# Mutations in a minibinder against NfuA

The target was the Fe/S biogenesis protein NfuA from Ruthia magnifica subsp. Calyptogena magnifica.

Target sequence: MFDITDEAKVYVADLFAQQDEKDLGLKVDVEKAGTPAAVVTFNFCFPKELSKTYKKFEYEGFYAYIDELNFEYLKDSEVALKDAGTGKKLTITAPNTKGKEPKEDAPLEEKIKYVIAANINPGLASHGGFVELVEITKHMDVILNFGGGCQGCSSVKSTLEQGVEAQLKMSFPEIKSVRDVTDHSNTDNAYI

Starting binder sequence: GLEKEFKKFERDVIEAANKLKGEKKKKEVEKAAEEFKKRLEKEGFEPEFTNKNPFDDYGNFIVDVKKKDRKIRLLLFIVANEDDN

Backbone model:
């Protein structure tokens, strides 16, 4: 699973002791697990509102709740307490949160998916948006689905689509064009 | 309720951390914290932040939330992964 140093355990237990809610627990999550944008978060939580996949772990002075879907990403991790200027902070060493970069000889589809997850979608998250790969045609047209907040603002969407195409072509010069699966105007001459 | 508002705050902070750096991240997180505070006050809670921004302070973003005589502590860390560089 993951490990917590004795110093960090004491620190967390003290935070729980300073409040009145008995049913509070510590939720440990991996946001965007298996991608280069993976982030570990620690949050107090109300355990009864957690999904059924969360498992409960008992520590002295608190319970931790970890989604079993994230167990592989937290393997060989350690939570520690580090001095940070005027205070202390929790840190983690988590070697497995981000997944693996495809090898140079991997299929183009795998390499494009990785660049989307690693470099493109983190930039789109400011609008609550994302893209996903739909297909790569025989003619090296990359067909994307722009989802979430990217669909809600046409002027911002056009600028983001141009940026996405530029990034993909920089990484993969063999790409001829990038287009939105739902909007043929975005596959027009601006991306060739 | 409190959990719903905290989940929205958490998501806003995580999105800022994923897309922004430096002063832009700090400002976006402060905006999210102020919106969270306002929404909690609208629902009758009395939120008290121990700091304004988890990325300015070394690791401890704690919100004490009172309603009537109950105090609930919410903790949000975006934890630096030492393996990230």
């Amino acid at each position: 699973m993951f490990d917590i140093t004795d110093e960090a355990k004491v620190y967390v237990a003290d935070l729980f002791a300073q409040q009145d809610e008995k049913d509070l627990g510590l939720k440990v999550d991996v946001e965007k697990a298996g991608t280069p944008a993976a982030v570990v978060t620690f949050n107090f939580c109300f355990p009864k509102e957690l999904s059924k996949t969360y498992k409960k772990f008992e520590y002295e002075g608190f319970y931790a709740y970890i989604d079993e879907l994230n167990f592989e990403y937290l393997k060989d991790s350690e939570v520690a307490l580090k001095d940070a200027g005027t205070g202390k902070k929790l840190t983690i060493t988590a070697p497995n949160t981000k997944g693996k970069e495809p090898k140079e000889d991997a299929p183009l589809e795998e390499k494009i998916k990785y660049v989307i997850a690693a470099n493109i979608n983190p930039g789109l998250a400011s609008h609550g948006g994302f893209v996903e790969l739909v297909e790569i045609t025989k003619h090296m047209d990359v067909i994307l689905n722009f989802g979430g907040g990217c669909q809600g603002c046409s002027s911002v969407k056009s600028t983001l689509e141009q940026g996405v195409e530029a990034q993909l072509k920089m990484s993969f010069p063999e790409i001829k064009s990038v287009r939105d699966v739902t909007d043929h105007s975005n596959t027009d001459n601006a991306y060739i | 309720g409190l959990e719903k508002e905290f989940k929205k705050f958490e998501r806003d902070v995580i999105e800022a951390a994923n897309k922004l750096k430096g002063e832009k991240k700090k400002k976006e997180v402060e905006k999210a914290a102020e919106e969270f505070k306002k929404r909690l006050e609208k629902e009758g809670f009395e939120p008290e932040f121990t700091n304004k921004n988890p990325f300015d302070d070394y690791g401890n973003f704690i919100v004490d939330v009172k309603k009537k005589d109950r105090k609930i502590r919410l903790l949000l860390f975006i934890v630096a992964n030492e393996d990230d560089n």

All structures and binding outcomes reported here were computed, not measured.

(1) The first candidate carried the binder mutations p.Glu3Asn + p.Asn60Glu + p.Asp84Glu. Glu3 lay against target Phe46 and the like-charged Glu49, Asn60 had no stable partner, and Asp84 formed a salt bridge with target Lys98. Predicted affinity was essentially unchanged, and the starting design remained the current lead. In a shifted pose, Glu60 hydrogen-bonded to target Tyr11 and touched Lys89, while Asn3 and Glu84 largely disengaged. Gains and losses may have cancelled.

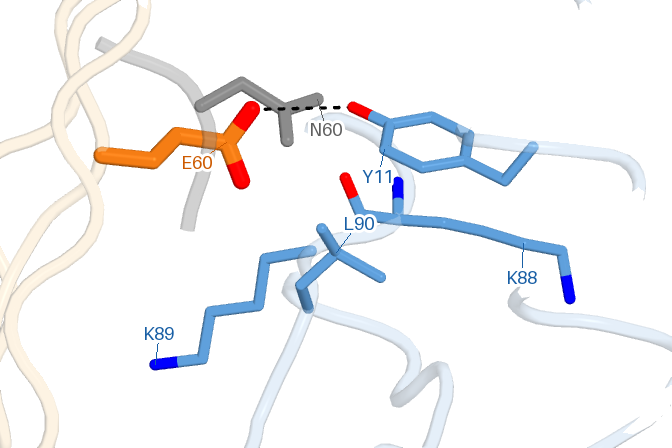
The p.Asn60Glu site near target Tyr11 and Lys89, with the old side chain gray, the new one orange and target residues blue. Throughout, dashed lines are the polar contacts of just the one model drawn; only those that persist from model to model count as bonds in the text.

(2) In p.Lys71Asn + p.Leu75Ser, both mutations fell in the binder's third strand. Lys71 made a backbone hydrogen bond with target Asp20; Leu75 made one with target Phe44 and rested against Leu15 and Phe44. Computed binding went down. No reliable pose emerged to explain why.

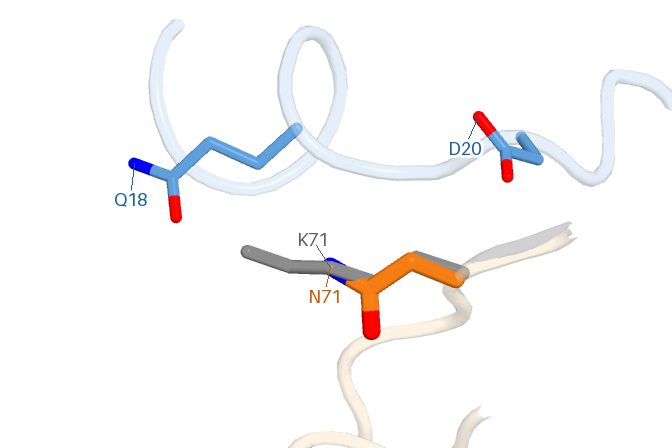
The p.Lys71Asn site with target Gln18 and Asp20, the old binder superimposed on the new pose.

(3) Mutations p.Asn81Met + p.Asp83Ile + p.Asp84Glu altered the binder's tail. Asn81 hydrogen-bonded to the backbone of target Ala94, Asp83 grazed target Thr93 to Pro95, and Asp84 paired with target Lys98. The candidate ranked lower than the current lead. Its placement was uncertain, so loss of polar contacts is only a possible cause.

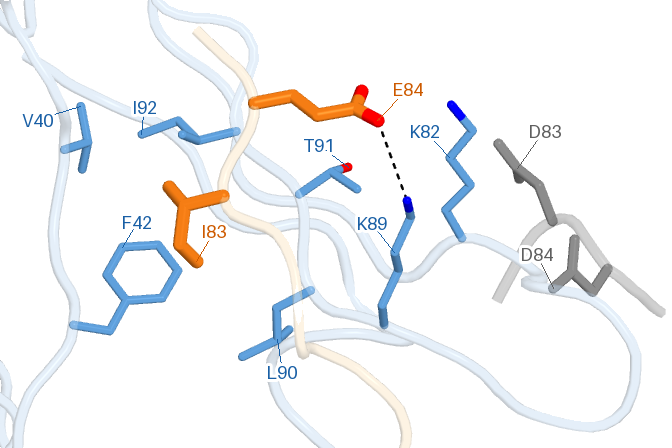
Mutations p.Asp83Ile + p.Asp84Glu with target Lys82 and Lys89 to Ile92, the old binder overlaid on the new pose.

(4) Next came p.Lys19Gln + p.Glu82Lys + p.Asp83Phe. Lys19 and Asp83 only brushed the target, whereas binder Glu82 formed a salt bridge with target Lys82, touched Thr91 and bonded to the Ile92 backbone. The candidate scored about level with the current lead. Without a dependable pose, the tolerance of this charge reversal went unexplained.

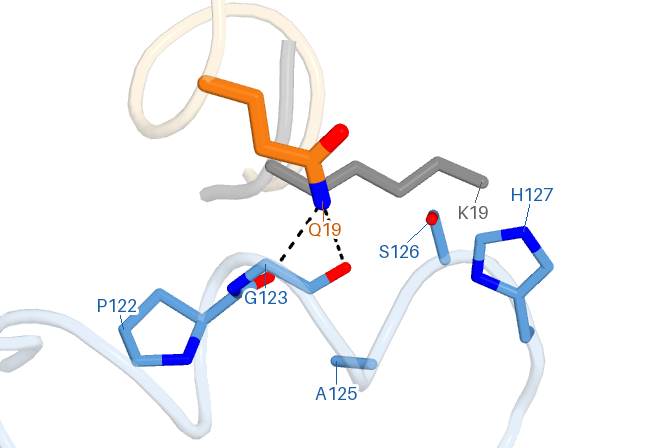
The p.Lys19Gln site beside target Pro122, Ala125 and Ser126.

(5) The combination p.Asn60Val + p.Leu76Ile + p.Ile78Met changed strand residues. Asn60 lacked a regular partner, Leu76 grazed target Phe42 and Asn43, and Ile78 grazed target Val39 to Thr41. Predicted affinity fell. The complex was too uncertain to suggest a cause.

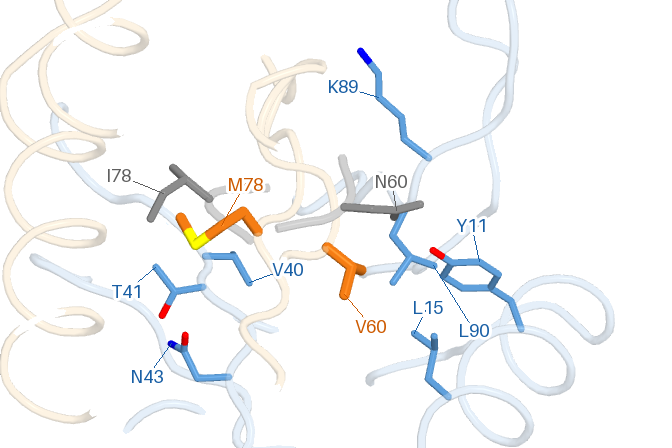
Mutations p.Asn60Val + p.Ile78Met with target Tyr11, Thr41 and Lys89.

(6) Mutation p.Leu75Gly removed a side chain that rested on target Leu15 and Phe44. This candidate ranked higher and became the current lead. Gly75 kept the backbone bond to target Phe44, while binder Ile62, Arg73 and Phe77 gained packing against target Leu15, Gln18 and Phe44, respectively. Removing bulk may have let these neighbours settle closer, although binder Ala80 lost its backbone bond to target Ile92.

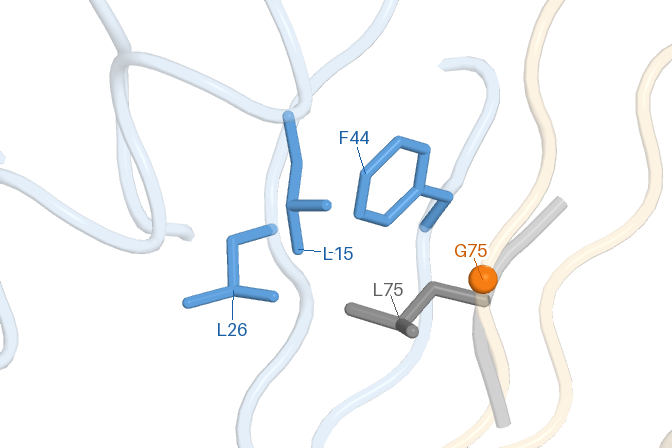
The p.Leu75Gly site with target Leu15, Leu26 and Phe44.

(7) In p.Tyr58Gly + p.Arg73Thr, the replaced tyrosine had touched target Ala84 and Lys89, and the arginine had lain along target Leu15, Gln18 and Gln19, hydrogen-bonding to Gln18. The candidate scored far below the current lead. No trustworthy pose resulted. Smaller residues plausibly could not supply the same contacts, but neither mutation was tested alone.

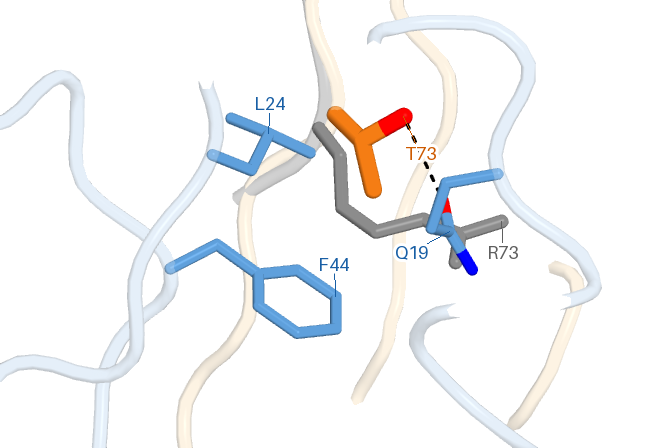
The p.Arg73Thr site with target Gln19, Leu24 and Phe44, the old binder superimposed on the new pose.

(8) The pair p.Glu3Lys + p.Gly75Leu reversed a charge beside target Phe46 and restored leucine where glycine had bonded to the backbone of target Phe44. Computed binding went down sharply, and the binder could not be placed reliably. Renewed bulk at position 75 may have contributed, but its effect could not be separated from that of Lys3.

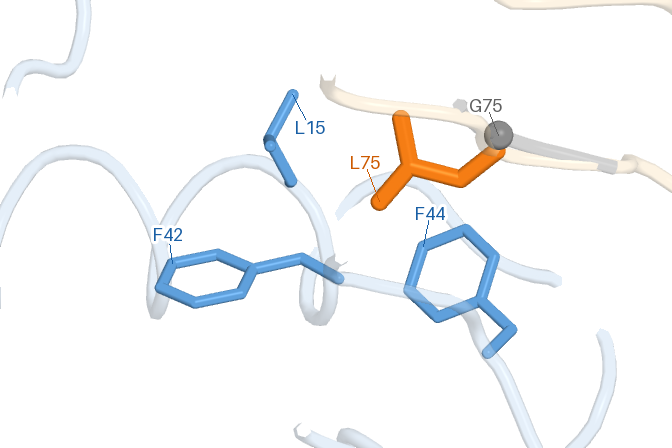
The p.Gly75Leu site with target Leu15, Phe42 and Phe44, the old binder overlaid on the new pose.

(9) Candidate p.Glu3Ala + p.Asn18Leu + p.Gly75Leu changed the same residues at target Phe46 and Phe44, along with Asn18, which touched target Lys32. It roughly tied with the current lead and was not kept. Ala3 lost target Phe46, Leu18 added target Val39, and Leu75 met target Phe42 and Phe44. Leucine at 75 could thus be accommodated, its cost perhaps offset by new contacts elsewhere.

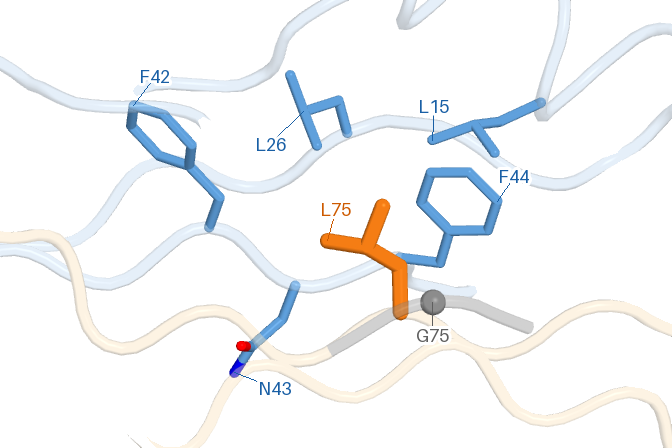
The p.Gly75Leu site among target Leu15, Phe42 and Phe44.

(10) With p.Asn18Leu + p.Val79Leu, leucines replaced the asparagine beside target Lys32 and a valine that contacted target Phe42 and Leu90 to Ile92 and bonded to the Val40 backbone. Predicted affinity rose, and both mutations were carried forward. Leu18 again reached target Val39, and binder Leu79 added packing against target Val40 and Val79. Fuller coverage of hydrophobic surface probably helped, though neither mutation was isolated.

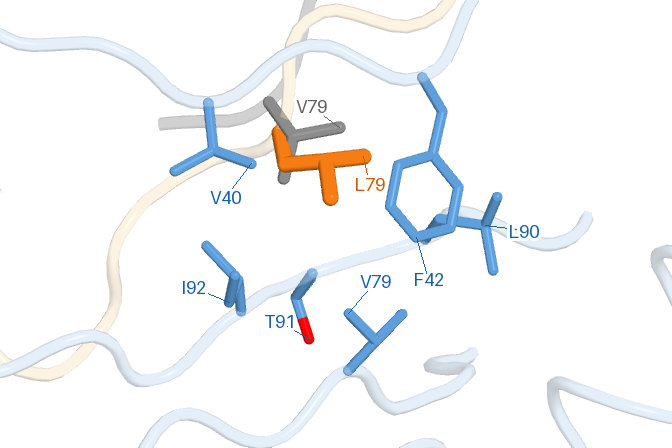
The binder's p.Val79Leu site with target Val40, Phe42, Val79 and Ile92.

(11) Before p.Glu3Met + p.Glu48Lys + p.Ala80Pro, binder Glu3 sat against target Phe46 and Glu49, binder Glu48 had no lasting contact, and binder Ala80 had regained its backbone bond to target Ile92. The candidate was predicted to bind more tightly and became the current lead. Met3 retained target Phe46, while Pro80 kept the bond and added target Lys89 and Thr91. Relief of charge repulsion at position 3 and a stiffer, better-packed loop are both plausible contributors.

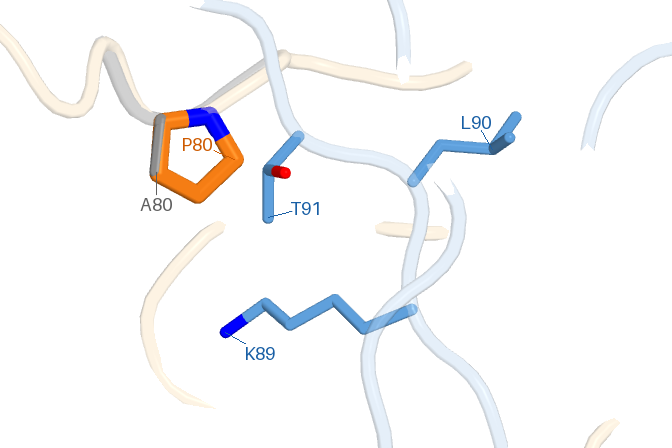
The p.Ala80Pro site beside target Lys89, Leu90 and Thr91.

(12) Mutation p.Phe77His replaced a ring seated among target Leu15, Phe42 and Leu90. The candidate scored below the current lead. His77 preserved the backbone bond to target Phe42 but lost the side-chain packing, suggesting that a smaller, polar ring suits this hydrophobic patch poorly.

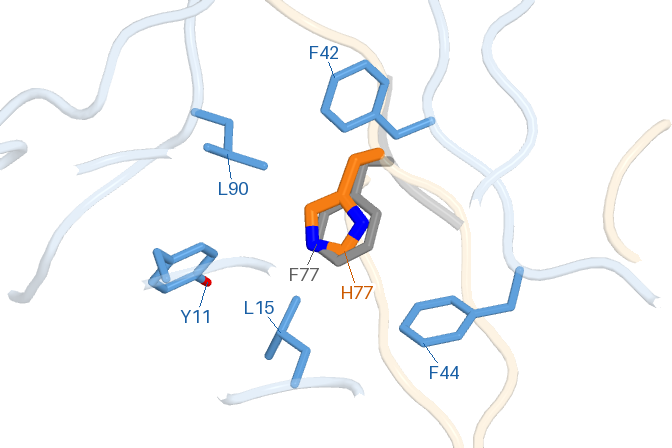
The p.Phe77His site with target Leu15, Phe42 and Leu90, the old binder superimposed on the new pose.

(13) The binder's first helix received p.Phe6Trp + p.Glu10Ser. Phe6 grazed target Phe44; Glu10 hydrogen-bonded to target Asn43 and paired with Lys27, close to the like-charged Asp29. Computed binding went up, making this the current lead. Trp6 and Ser10 both hydrogen-bonded to target Asn43. The indole's hydrogen-bond donor, reduced repulsion or both may have outweighed the lost salt bridge.

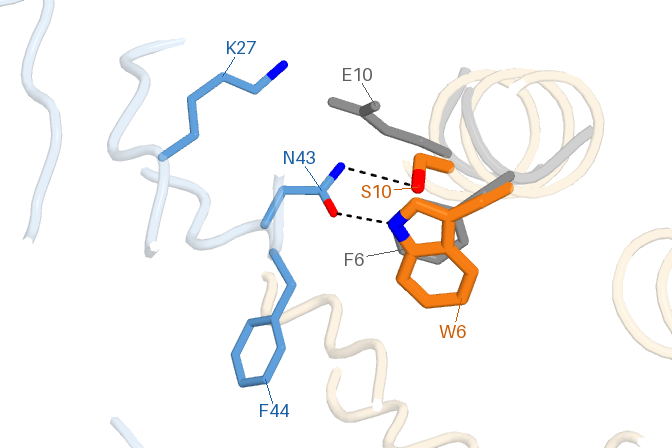
Mutations p.Phe6Trp + p.Glu10Ser with target Lys27, Asn43 and Phe44.

(14) Mutation p.Asp57Asn neutralized a loop residue salt-bridged to target Lys89. The ranking hardly moved, and the current lead was retained. Asn57 made no persistent contact, so the bridge was either worth little or offset by new hydrogen bonds from binder Arg11 to the backbone of target Ala125 and Ser126.

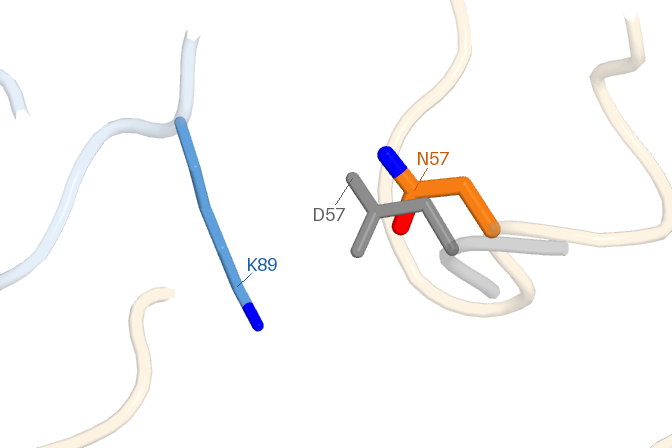
The p.Asp57Asn site with target Lys89.

(15) Mutations p.Ala32Leu + p.Glu46Lys + p.Lys68Asp affected binder residues without stable target contacts. Predicted affinity stayed about the same, and none was kept. The replacements were equally unengaged, consistent with positions outside the interface.

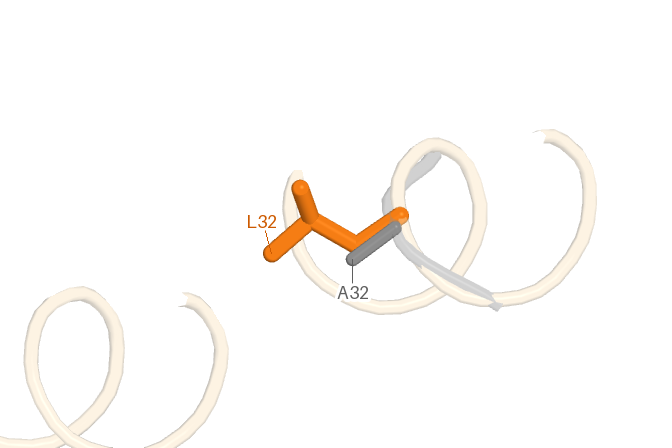
The p.Ala32Leu site, the old binder overlaid on the new pose, with no target residue close enough to draw.

(16) The set p.Phe77Leu + p.Pro80Asp + p.Asn81Asp replaced the ring on target Leu15, Phe42 and Leu90, the proline on target Thr91, and the asparagine bonded to target Ala94. The candidate was predicted to bind more weakly. Asp80 and Asp81 formed salt bridges with target Lys89 and Lys98, respectively, but gave up their predecessors' packing, and Leu77 no longer reached target Leu15. The charge pairs apparently did not repay those losses.

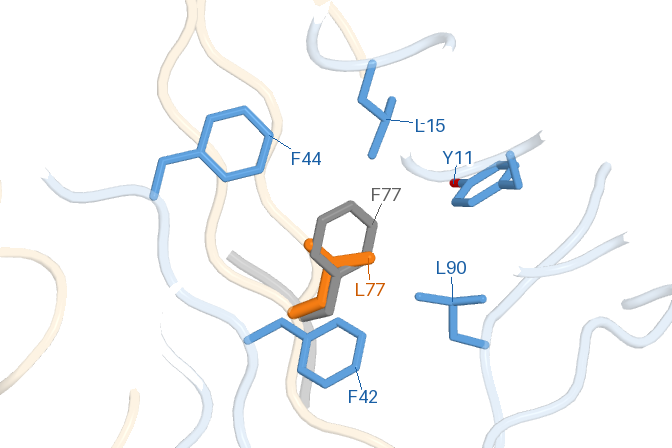
The p.Phe77Leu site among target Leu15, Phe42 and Leu90.

(17) Before p.Asp57Gln + p.Ile72Asn + p.Leu74Met, Asp57 paired with target Lys89, Ile72 rested on target Glu21, Leu24 and Phe46, and Leu74 skimmed target Leu24 and Phe44. Computed binding held roughly steady, leaving the current lead in place. Gln57 disengaged, Asn72 hydrogen-bonded to the backbone of target Glu21, and Met74 settled against target Leu24 and Phe44, possibly replacing packing lost with the isoleucine.

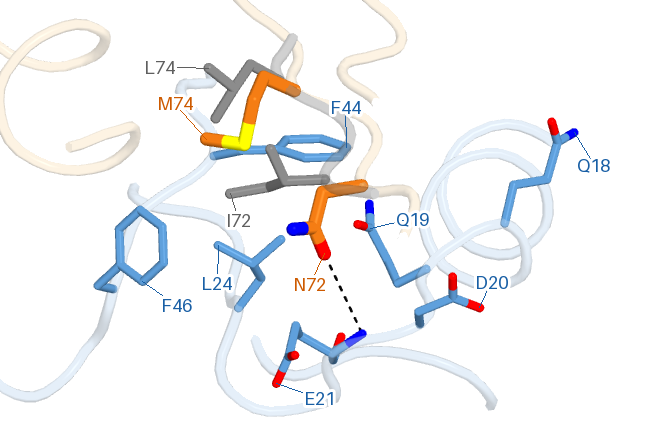
Mutations p.Ile72Asn + p.Leu74Met with target Glu21, Leu24, Phe44 and Phe46.

(18) In p.Lys19Ser + p.Lys31Arg, both replaced residues were helical lysines without regular target partners. The candidate ranked alongside the current lead and was not adopted. Ser19 only brushed target Phe130 and Arg31 stayed unengaged, which probably explains the lack of effect.

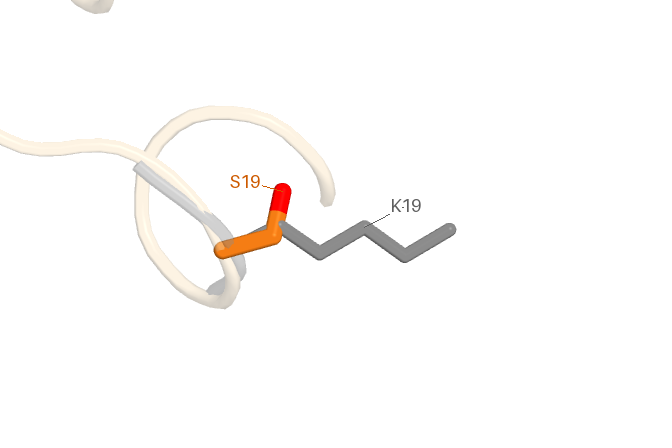
The p.Lys19Ser site, the old binder superimposed on the new pose, with no target residue in drawing range.

The best design was candidate 13, which ranked far higher than the start and had a confidently predicted interface. It carried p.Glu3Met + p.Phe6Trp + p.Glu10Ser + p.Asn18Leu + p.Glu48Lys + p.Leu75Gly + p.Val79Leu + p.Ala80Pro.

Final binder sequence: GLMKEWKKFSRDVIEAALKLKGEKKKKEVEKAAEEFKKRLEKEGFEPKFTNKNPFDDYGNFIVDVKKKDRKIRLGLFILPNEDDN

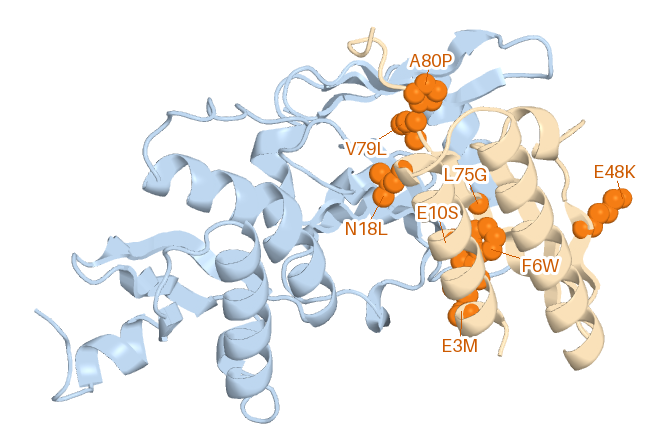
The final complex, with the target pale blue, the binder pale orange and side chains that differ from the start as orange spheres.

The predictions favor a binder whose third strand and following loop make backbone hydrogen bonds with target Phe44, Phe42, Val40 and Ile92. Along this segment, single mutations support glycine over leucine at binder position 75 and phenylalanine over histidine at 77, facing target Leu15, Phe42 and Leu90. Evidence from combined mutations supports hydrophobic Leu79 and Pro80 in the binder, along with keeping the long Arg73 and the hydrogen-bonding Asn81. On the first helix, it supports nonpolar residues at 3 and 18, against target Phe46 and Val39, and neutral hydrogen-bonding residues at 6 and 10, facing target Asn43.

The predictions disfavor a polar ring at binder position 77, shortening binder Tyr58 and Arg73 together, combining Lys3 with Leu75, and trading packing at 77, 80 and 81 for salt bridges. Removing the salt bridge at 57 or changing residues outside the interface made little difference to computed binding.